Scientist: The target is the Beta-catenin-like protein 1 N-terminal domain-containing protein from Pentapetalae.

Target sequence: MPTDEQETAPTTTTPMKPSEDEQIPTSKNKKRSKEELEERLISLVASLFGGILKGSRRERLLSKFVENEFEKIDRLMELYMRYSNRVKEESERLNDIELDDLEMDEEEKYNRKLESGLYSLQLIAVILGHLWTSEHPRIRARIELLLKQQKLTKNDVKNVLQEYHDNIGDLDGPDEKEKAQAKIMRFITAL

Starting binder: MDEEERAIFLILDVNFDGEPLLKFLSSSSLSSKEKKMIEEILEEQKEVFEREKRKHSKRYRSRSR

This is the structural model for those sequences.
């Protein structure tokens, strides 16, 4: 019954909802700042894995994901589920809009999903791809365990990566697009 | 340079959680130089996040399009 992995919910149940009439601006700004900062942290990690390809720097980066009983991987999965749920909610909202007789462009629907959290979800999937292709057996085992706990499989991660791959634009030119797509396809193939 | 790398790994120690990072930056005994470097890294990454997200947007063409 008691599991030692008892997610400890990093919960600090601190009450974070002052009433709207008495809401201090800093309280609202602080919540937005926290979430915005978390997206920057996700983006930073994805950039580090993409830029540190081998050697002792890569091993140091990977060691951070092993430390403290894989706490960073656990946190990544928590964020994965949070953004996945936000995207699902936005998708349902967009579908309701079309059922109410308002035709919506498929490009607009995708862009709204990106802003609701899909881009951060895709970056987490990219980080999971980097971790998986590091071929570290304990990291792979942790990723599989956490996916199973959420009733997901690696195919769910592959689907997120496929969508990211298909929507890489060519603003940096077709050669850079092809390079980026090839990196993502390598992750998809290895998962 | 080791200073940027050290700042990056200090940032990583907060386990993807913005609230501890904000507290760390505001109440830490870090030197002013270290705080400035961490803030610069995070601000640059905000620009990277938004720029790269825009490259994935399907409707980023101008209205004249």
């Amino acid at each position: 019954m008691p599991t030692d992995e008892q997610e400890t919910a990093p919960t600090t149940t601190t009450p974070m909802k002052p009433s709207e009439d008495e809401q201090i601006p800093t309280s609202k700004n602080k919540k937005r700042s926290k979430e915005e900062l978390e997206e920057r942290l996700i983006s930073l990690v994805a950039s580090l894995f993409g830029g540190i390809l081998k050697g002792s720097r890569r091993e140091r980066l990977l060691s951070k994901f092993v430390e403290n009983e894989f706490e960073k991987i656990d946190r990544l999965m928590e964020l994965y589920m949070r953004y996945s749920n936000r995207v699902k909610e936005e998708s349902e909202r967009l579908n309701d809009i079309e059922l109410d007789d308002l035709e919506m462009d498929e490009e607009e629907k995708y862009n709204r999903k990106l802003e609701s959290g899909l881009y951060s979800l895709q970056l987490i999937a990219v980080i999971l791809g980097h971790l998986w292709t590091s071929e570290h057996p304990r990291i792979r085992a942790r990723i599989e365990l956490l996916l199973k706990q959420q009733k997901l499989t690696k195919n769910d991660v592959k689907n997120v990566l496929q969508e990211y791959h298909d929507n890489i634009g060519d603003l940096d030119g077709p050669d850079e697009k092809e390079k980026a797509q090839a990196k993502i396809m390598r992750f998809i193939t290895a998962l | 340079m080791d200073e940027e790398e050290r700042a990056i790994f200090l940032i990583l120690d907060v386990n993807f959680d913005g609230e501890p990072l904000l507290k760390f930056l505001s109440s830490s005994s870090l030197s002013s130089k270290e705080k400035k470097m961490i803030e610069e890294i995070l601000e640059e990454q905000k620009e990277v996040f938004e720029r790269e997200k825009r490259k994935h947007s399907k409707r980023y063409r101008s209205r004249s399009r």

All structures and binding outcomes here are computed predictions, not laboratory measurements.

What does changing binder Phe49 to Val do?

Colleague: It is predicted to be neutral, so the starting design remains the incumbent. In helix 3, valine gives up target Ser43 and Leu123 but keeps Glu39 and Tyr119 and adds Arg40, which apparently suffices.

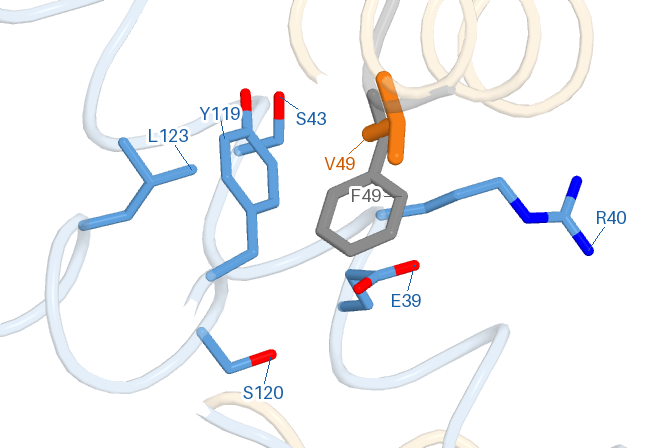
Phe49 to Val near target Glu39 and Tyr119, with the old side chain gray, the new orange and target residues blue. Here and below, any dashes link polar atoms that lie close in one sampled model; some don't hold up in repeat predictions, and the text doesn't count them.

Scientist: And Gln45 to Ser, Val48 to Leu and Arg59 to Thr?

Colleague: That mutant is predicted to be strongly deleterious. Gln45 in helix 3 hydrogen-bonds to target Ser43 and Ser47, and serine seems too short to reach them. The other two positions hardly meet the target.

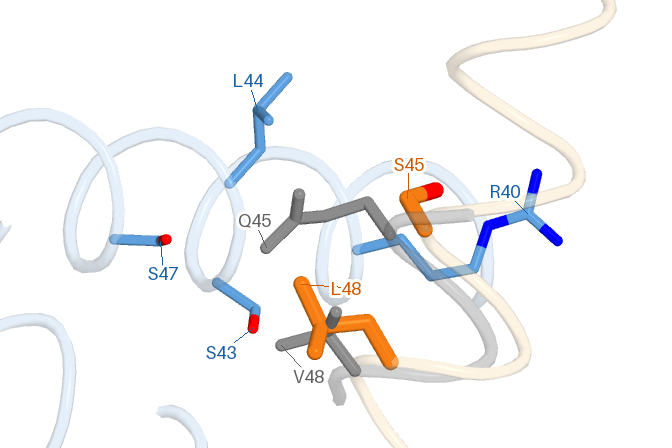
Gln45 to Ser and Val48 to Leu near target Ser43 and Ser47.

Scientist: What about Glu19 to Ala, Leu21 to Ile and Leu42 to Asp?

Colleague: Strongly deleterious, by prediction. The helix 2 changes preserve their contacts, but binder position 42 trades packing against target Leu37 for a salt bridge to Arg40, probably a poor exchange.

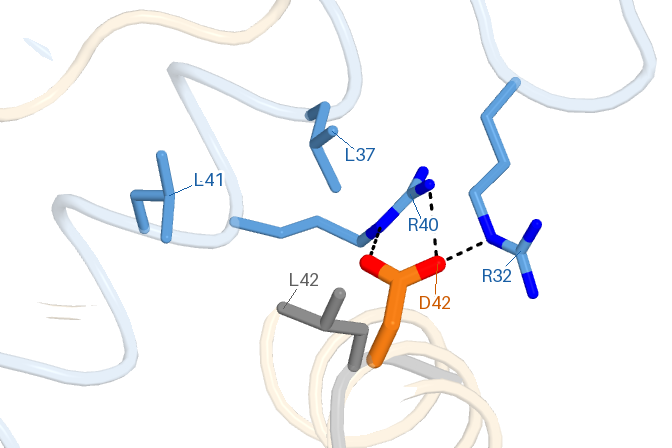
Leu42 to Asp near target Leu37 and Arg40.

Scientist: Phe16 to Val, Leu21 to Ile and Phe49 to Val?

Colleague: These are predicted to be deleterious. The binder's loop residue Phe16 fills a hydrophobic pocket that includes target Val45, Phe65 and Leu76, whereas valine reaches only Arg75 and Leu76. Underfilling is a likely cause.

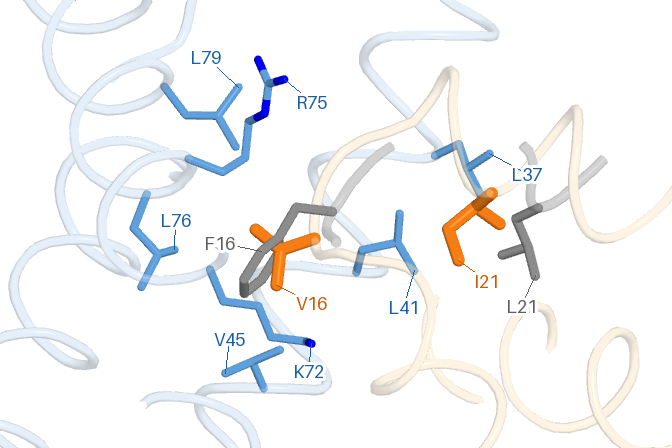
Phe16 to Val and Leu21 to Ile near target Leu37, Leu41 and Leu76.

Scientist: How about Asp17 to Tyr, Glu40 to Lys and Lys58 to Pro?

Colleague: The mutant is predicted to be beneficial and becomes the incumbent. Binder Asp17 sits near target Glu38; tyrosine removes that likely repulsion and rests against target Arg75. In the tail, Pro58 keeps target Glu107 and Tyr110 but loses hydrogen bonds to Asn111 and Asn167. Binder position 40 makes no lasting contact. The credit cannot be divided.

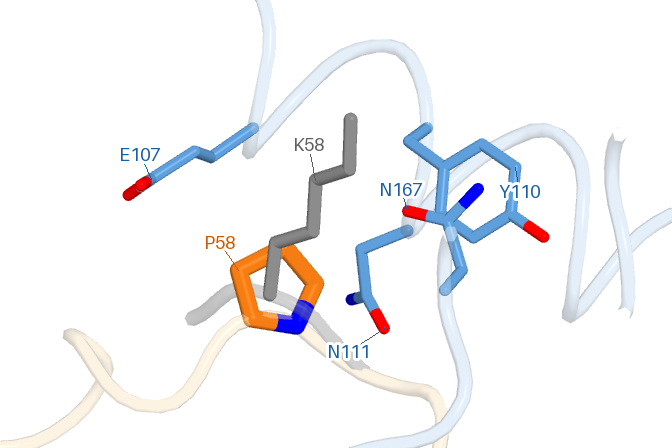
Lys58 to Pro near target Glu107 and Tyr110.

Scientist: On that background, Glu43 to Tyr?

Colleague: The prediction is neutral, and the change is not kept. Helix 3 loses a salt bridge to target Arg40, which looks dispensable.

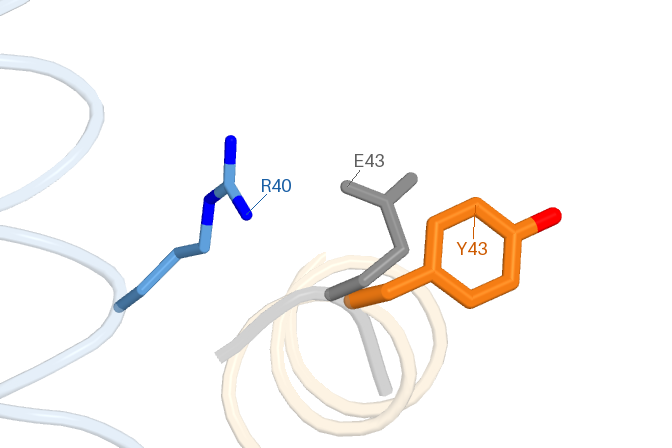
Glu43 to Tyr near target Arg40.

Scientist: Ile8 to Met, Asp13 to Tyr and Ser57 to Thr?

Colleague: Together they are predicted to be strongly deleterious. Met8 still meets target Leu48, but Tyr13 in helix 1 loses the salt bridge to target Lys64, and Thr57 the hydrogen bond to target Asn111. Either loss could matter.

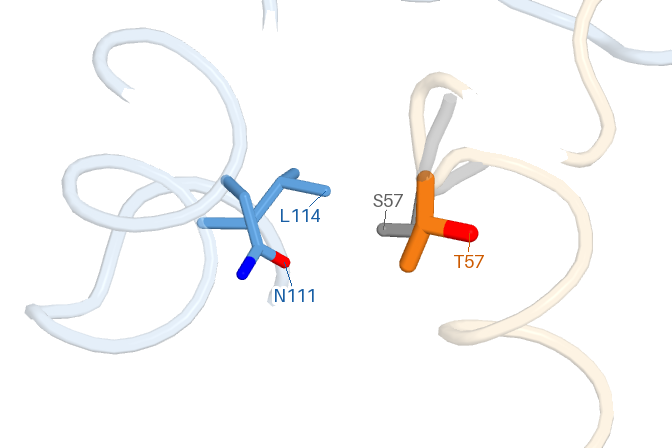
Ser57 to Thr near target Asn111 and Leu114.

Scientist: What of Phe9 to Gln, Leu42 to Val and Phe49 to Gly?

Colleague: The predicted effect is strongly deleterious. Gln9 loses target Arg60 and Leu61, Val42 loses target Leu37, and Gly49 only grazes target Ser43 and Tyr119. Helices 1 and 3 probably shed too much hydrophobic surface.

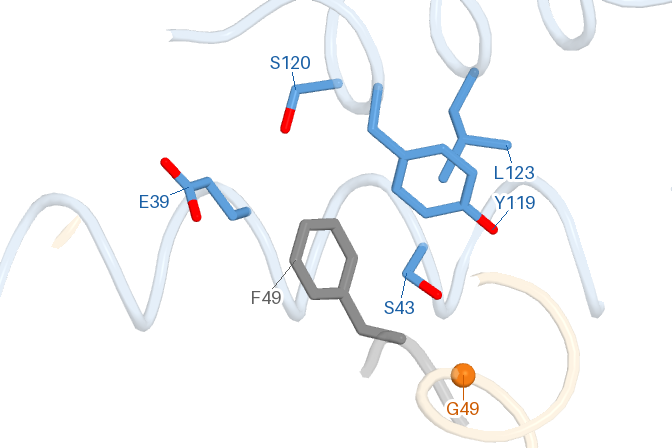
Phe49 to Gly near target Tyr119 and Leu123.

Scientist: Ile8 to Met, Val14 to Ser and Gly18 to Leu?

Colleague: This set is predicted to be deleterious. At the start of helix 2, Leu18 swaps a backbone hydrogen bond to target Glu38 for packing against Lys34 and Leu37. Met8 adds target Leu44, and Ser14 stays peripheral. Binder Leu12 loses target Leu48 and its hydrogen bond to Lys72, perhaps offsetting the gains.

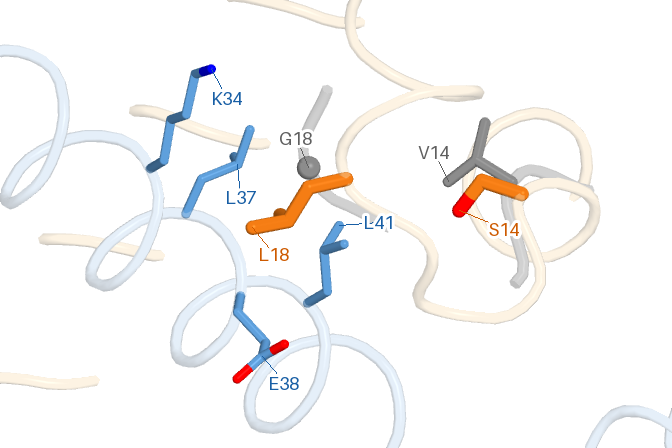
Gly18 to Leu and Val14 to Ser near target Lys34, Leu37 and Leu41.

Scientist: And Ile11 to Val, Leu12 to Glu and Lys46 to Ile?

Colleague: They are predicted to be strongly deleterious. Val11 and Ile46 keep target Leu44 and Arg40, respectively. Glu12 gains salt bridges to target Arg57 and Arg60 but puts charge beside Leu48 and Leu61, which may be costly. Binder Phe9 also loses packing.

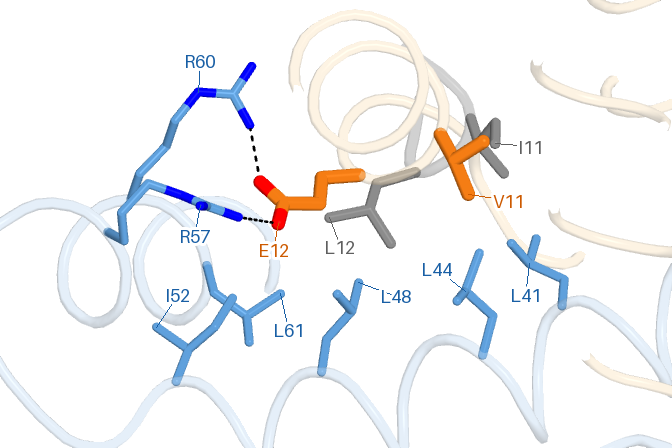
Leu12 to Glu and Ile11 to Val near target Leu44, Leu48 and Arg60.

Scientist: What does binder Ile41 to Leu do alone?

Colleague: It is predicted to be strongly deleterious. Isoleucine in helix 3 lies against target Leu44, while leucine holds no stable contact, and binder Leu42 loses its backbone hydrogen bond to target Arg40. The two side chains are the same size, so branching seems to matter.

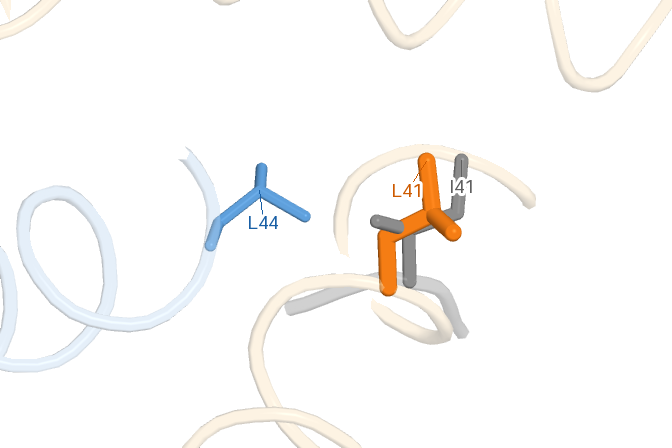
Ile41 to Leu near target Leu44.

Scientist: Arg6 to Lys, Asn15 to Gly and Leu21 to Ile?

Colleague: Neutral, by prediction, so the incumbent stays. Gly15 loses the loop's hydrogen bonds to target Glu71 and Lys72, but binder Tyr17 gains one to Glu71, possibly compensating. Ile21 keeps target Leu37 but loses Leu41, and binder position 6 stays off the interface.

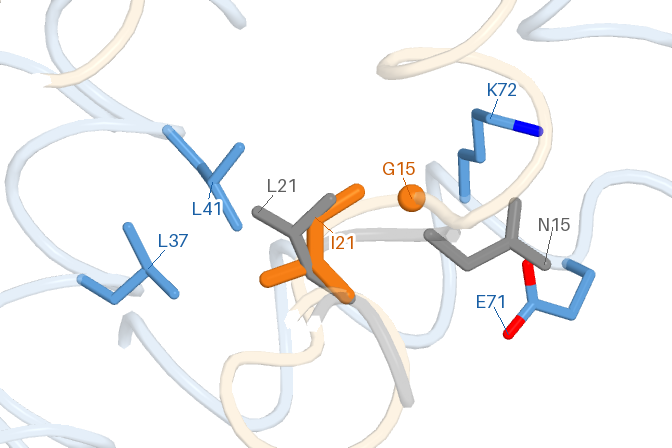
Asn15 to Gly and Leu21 to Ile near target Leu37, Glu71 and Lys72.

Scientist: How do Phe9 to Leu, Phe16 to Gln and Val48 to Met fare?

Colleague: The combination is predicted to be strongly deleterious. Gln16 leaves the pocket for target Glu71 and Lys72, plausibly because it is polar. Leu9 retains only target Lys64, and Met48 remains marginal.

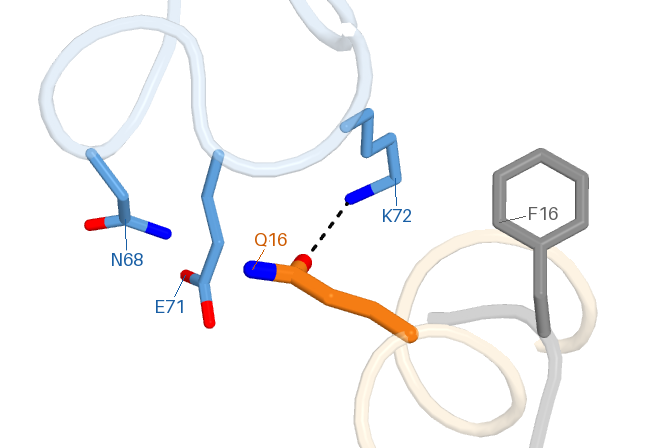
Phe16 to Gln near target Glu71 and Lys72, with the old binder overlaid on the new pose.

Scientist: Phe16 to Met, Leu42 to Lys and Tyr60 to Asp?

Colleague: These too are predicted to be strongly deleterious. Met16 keeps only target Val45 and Leu76, Lys42 slips off target Leu37, and Asp60 merely brushes target Leu171. Lost hydrophobic packing is the likely cost.

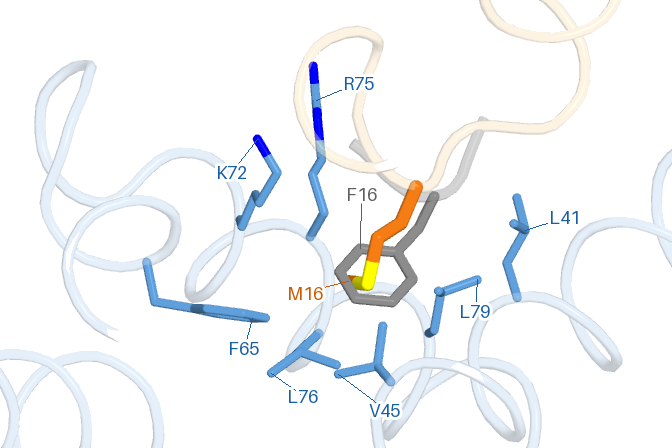
Phe16 to Met near target Val45, Phe65 and Leu76.

Scientist: What about Gln45 to Arg, Lys55 to Val and Arg59 to Lys?

Colleague: The prediction is deleterious. Arg45 keeps hydrogen bonds to target Ser43 but not Ser47. Late in helix 3, Val55 meets target Leu171 but loses the Asp172 salt bridge and Gly169 backbone bond. Lys59 scarcely engages, so those polar losses may be responsible.

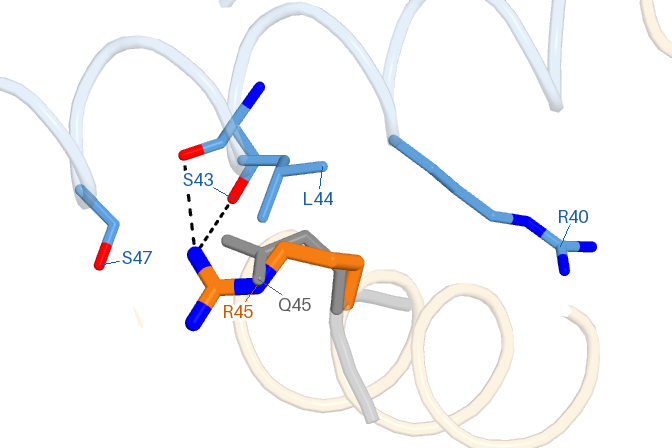
Gln45 to Arg near target Ser43 and Ser47.

Scientist: Phe9 to Asp, Asn15 to Arg and Lys55 to Val?

Colleague: That mutant is predicted to be deleterious. Asp9 trades aromatic packing for a salt bridge to target Arg60, and Arg15 trades hydrogen bonds for a bridge to target Glu71. Val55 keeps target Gly169 but loses Asp172. The new charge pairs apparently fall short.

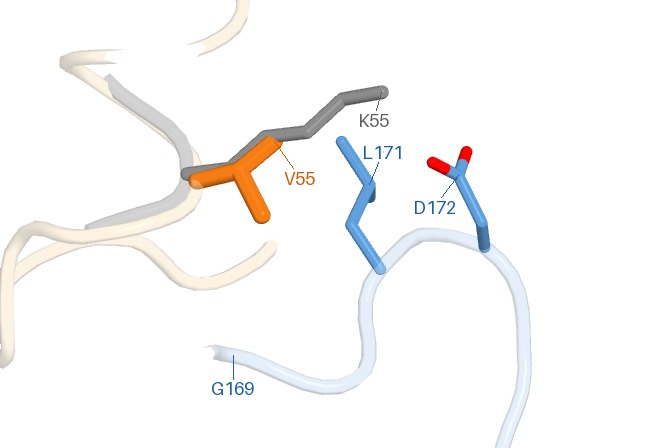
Lys55 to Val near target Gly169, Leu171 and Asp172.

Scientist: And Gly18 to Pro?

Colleague: It is predicted to be beneficial and is kept. Proline exchanges the backbone hydrogen bond to target Glu38 for packing against Lys34, Leu37 and Glu38. Leucine also packs here, though in a deleterious combination, so proline may additionally help by stiffening the start of helix 2.

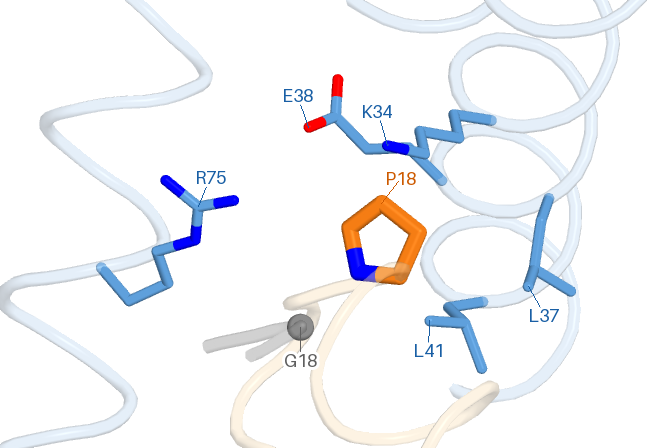
Gly18 to Pro near target Lys34, Leu37 and Glu38.

Scientist: Which design is best overall?

Colleague: The incumbent carrying Asp17 to Tyr, Gly18 to Pro, Glu40 to Lys and Lys58 to Pro. It is predicted to improve on the start, with a confidently modelled interface.

Final binder: MDEEERAIFLILDVNFYPEPLLKFLSSSSLSSKEKKMIEKILEEQKEVFEREKRKHSPRYRSRSR

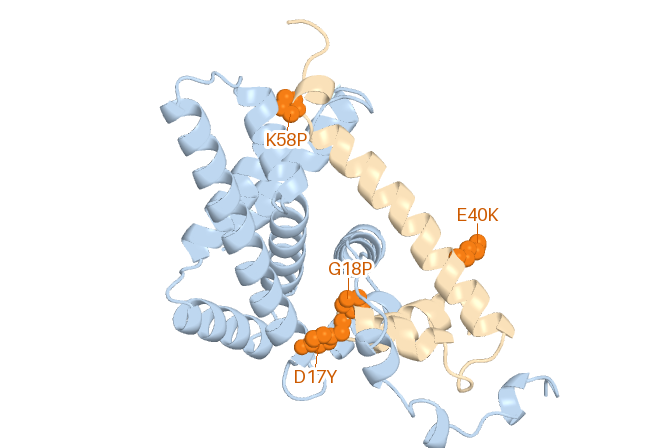
The final complex, target pale blue and binder pale orange, with changed side chains as orange spheres.

Scientist: What does this target want from a binder?

Colleague: The predictions favor closely fitted hydrophobic side chains: Phe16 in the target's Val45, Phe65 and Leu76 pocket, Ile41 on target Leu44, Leu42 on target Leu37, and Phe9 and Leu12 on target Leu61 and Leu48. Of these, only Ile41 is tested alone. They also favor proline at binder position 18 and, less certainly, tyrosine over an acid at 17.

Among polar contacts, they favor keeping Gln45 on target Ser43 and Ser47, Asp13 on target Lys64, Lys55 on target Asp172 and Ser57 on target Asn111. The binder tolerates Gly15, Tyr43 and Val49. The predictions argue against shrinking or reshaping the hydrophobic anchors, or charging them, even when a salt bridge results.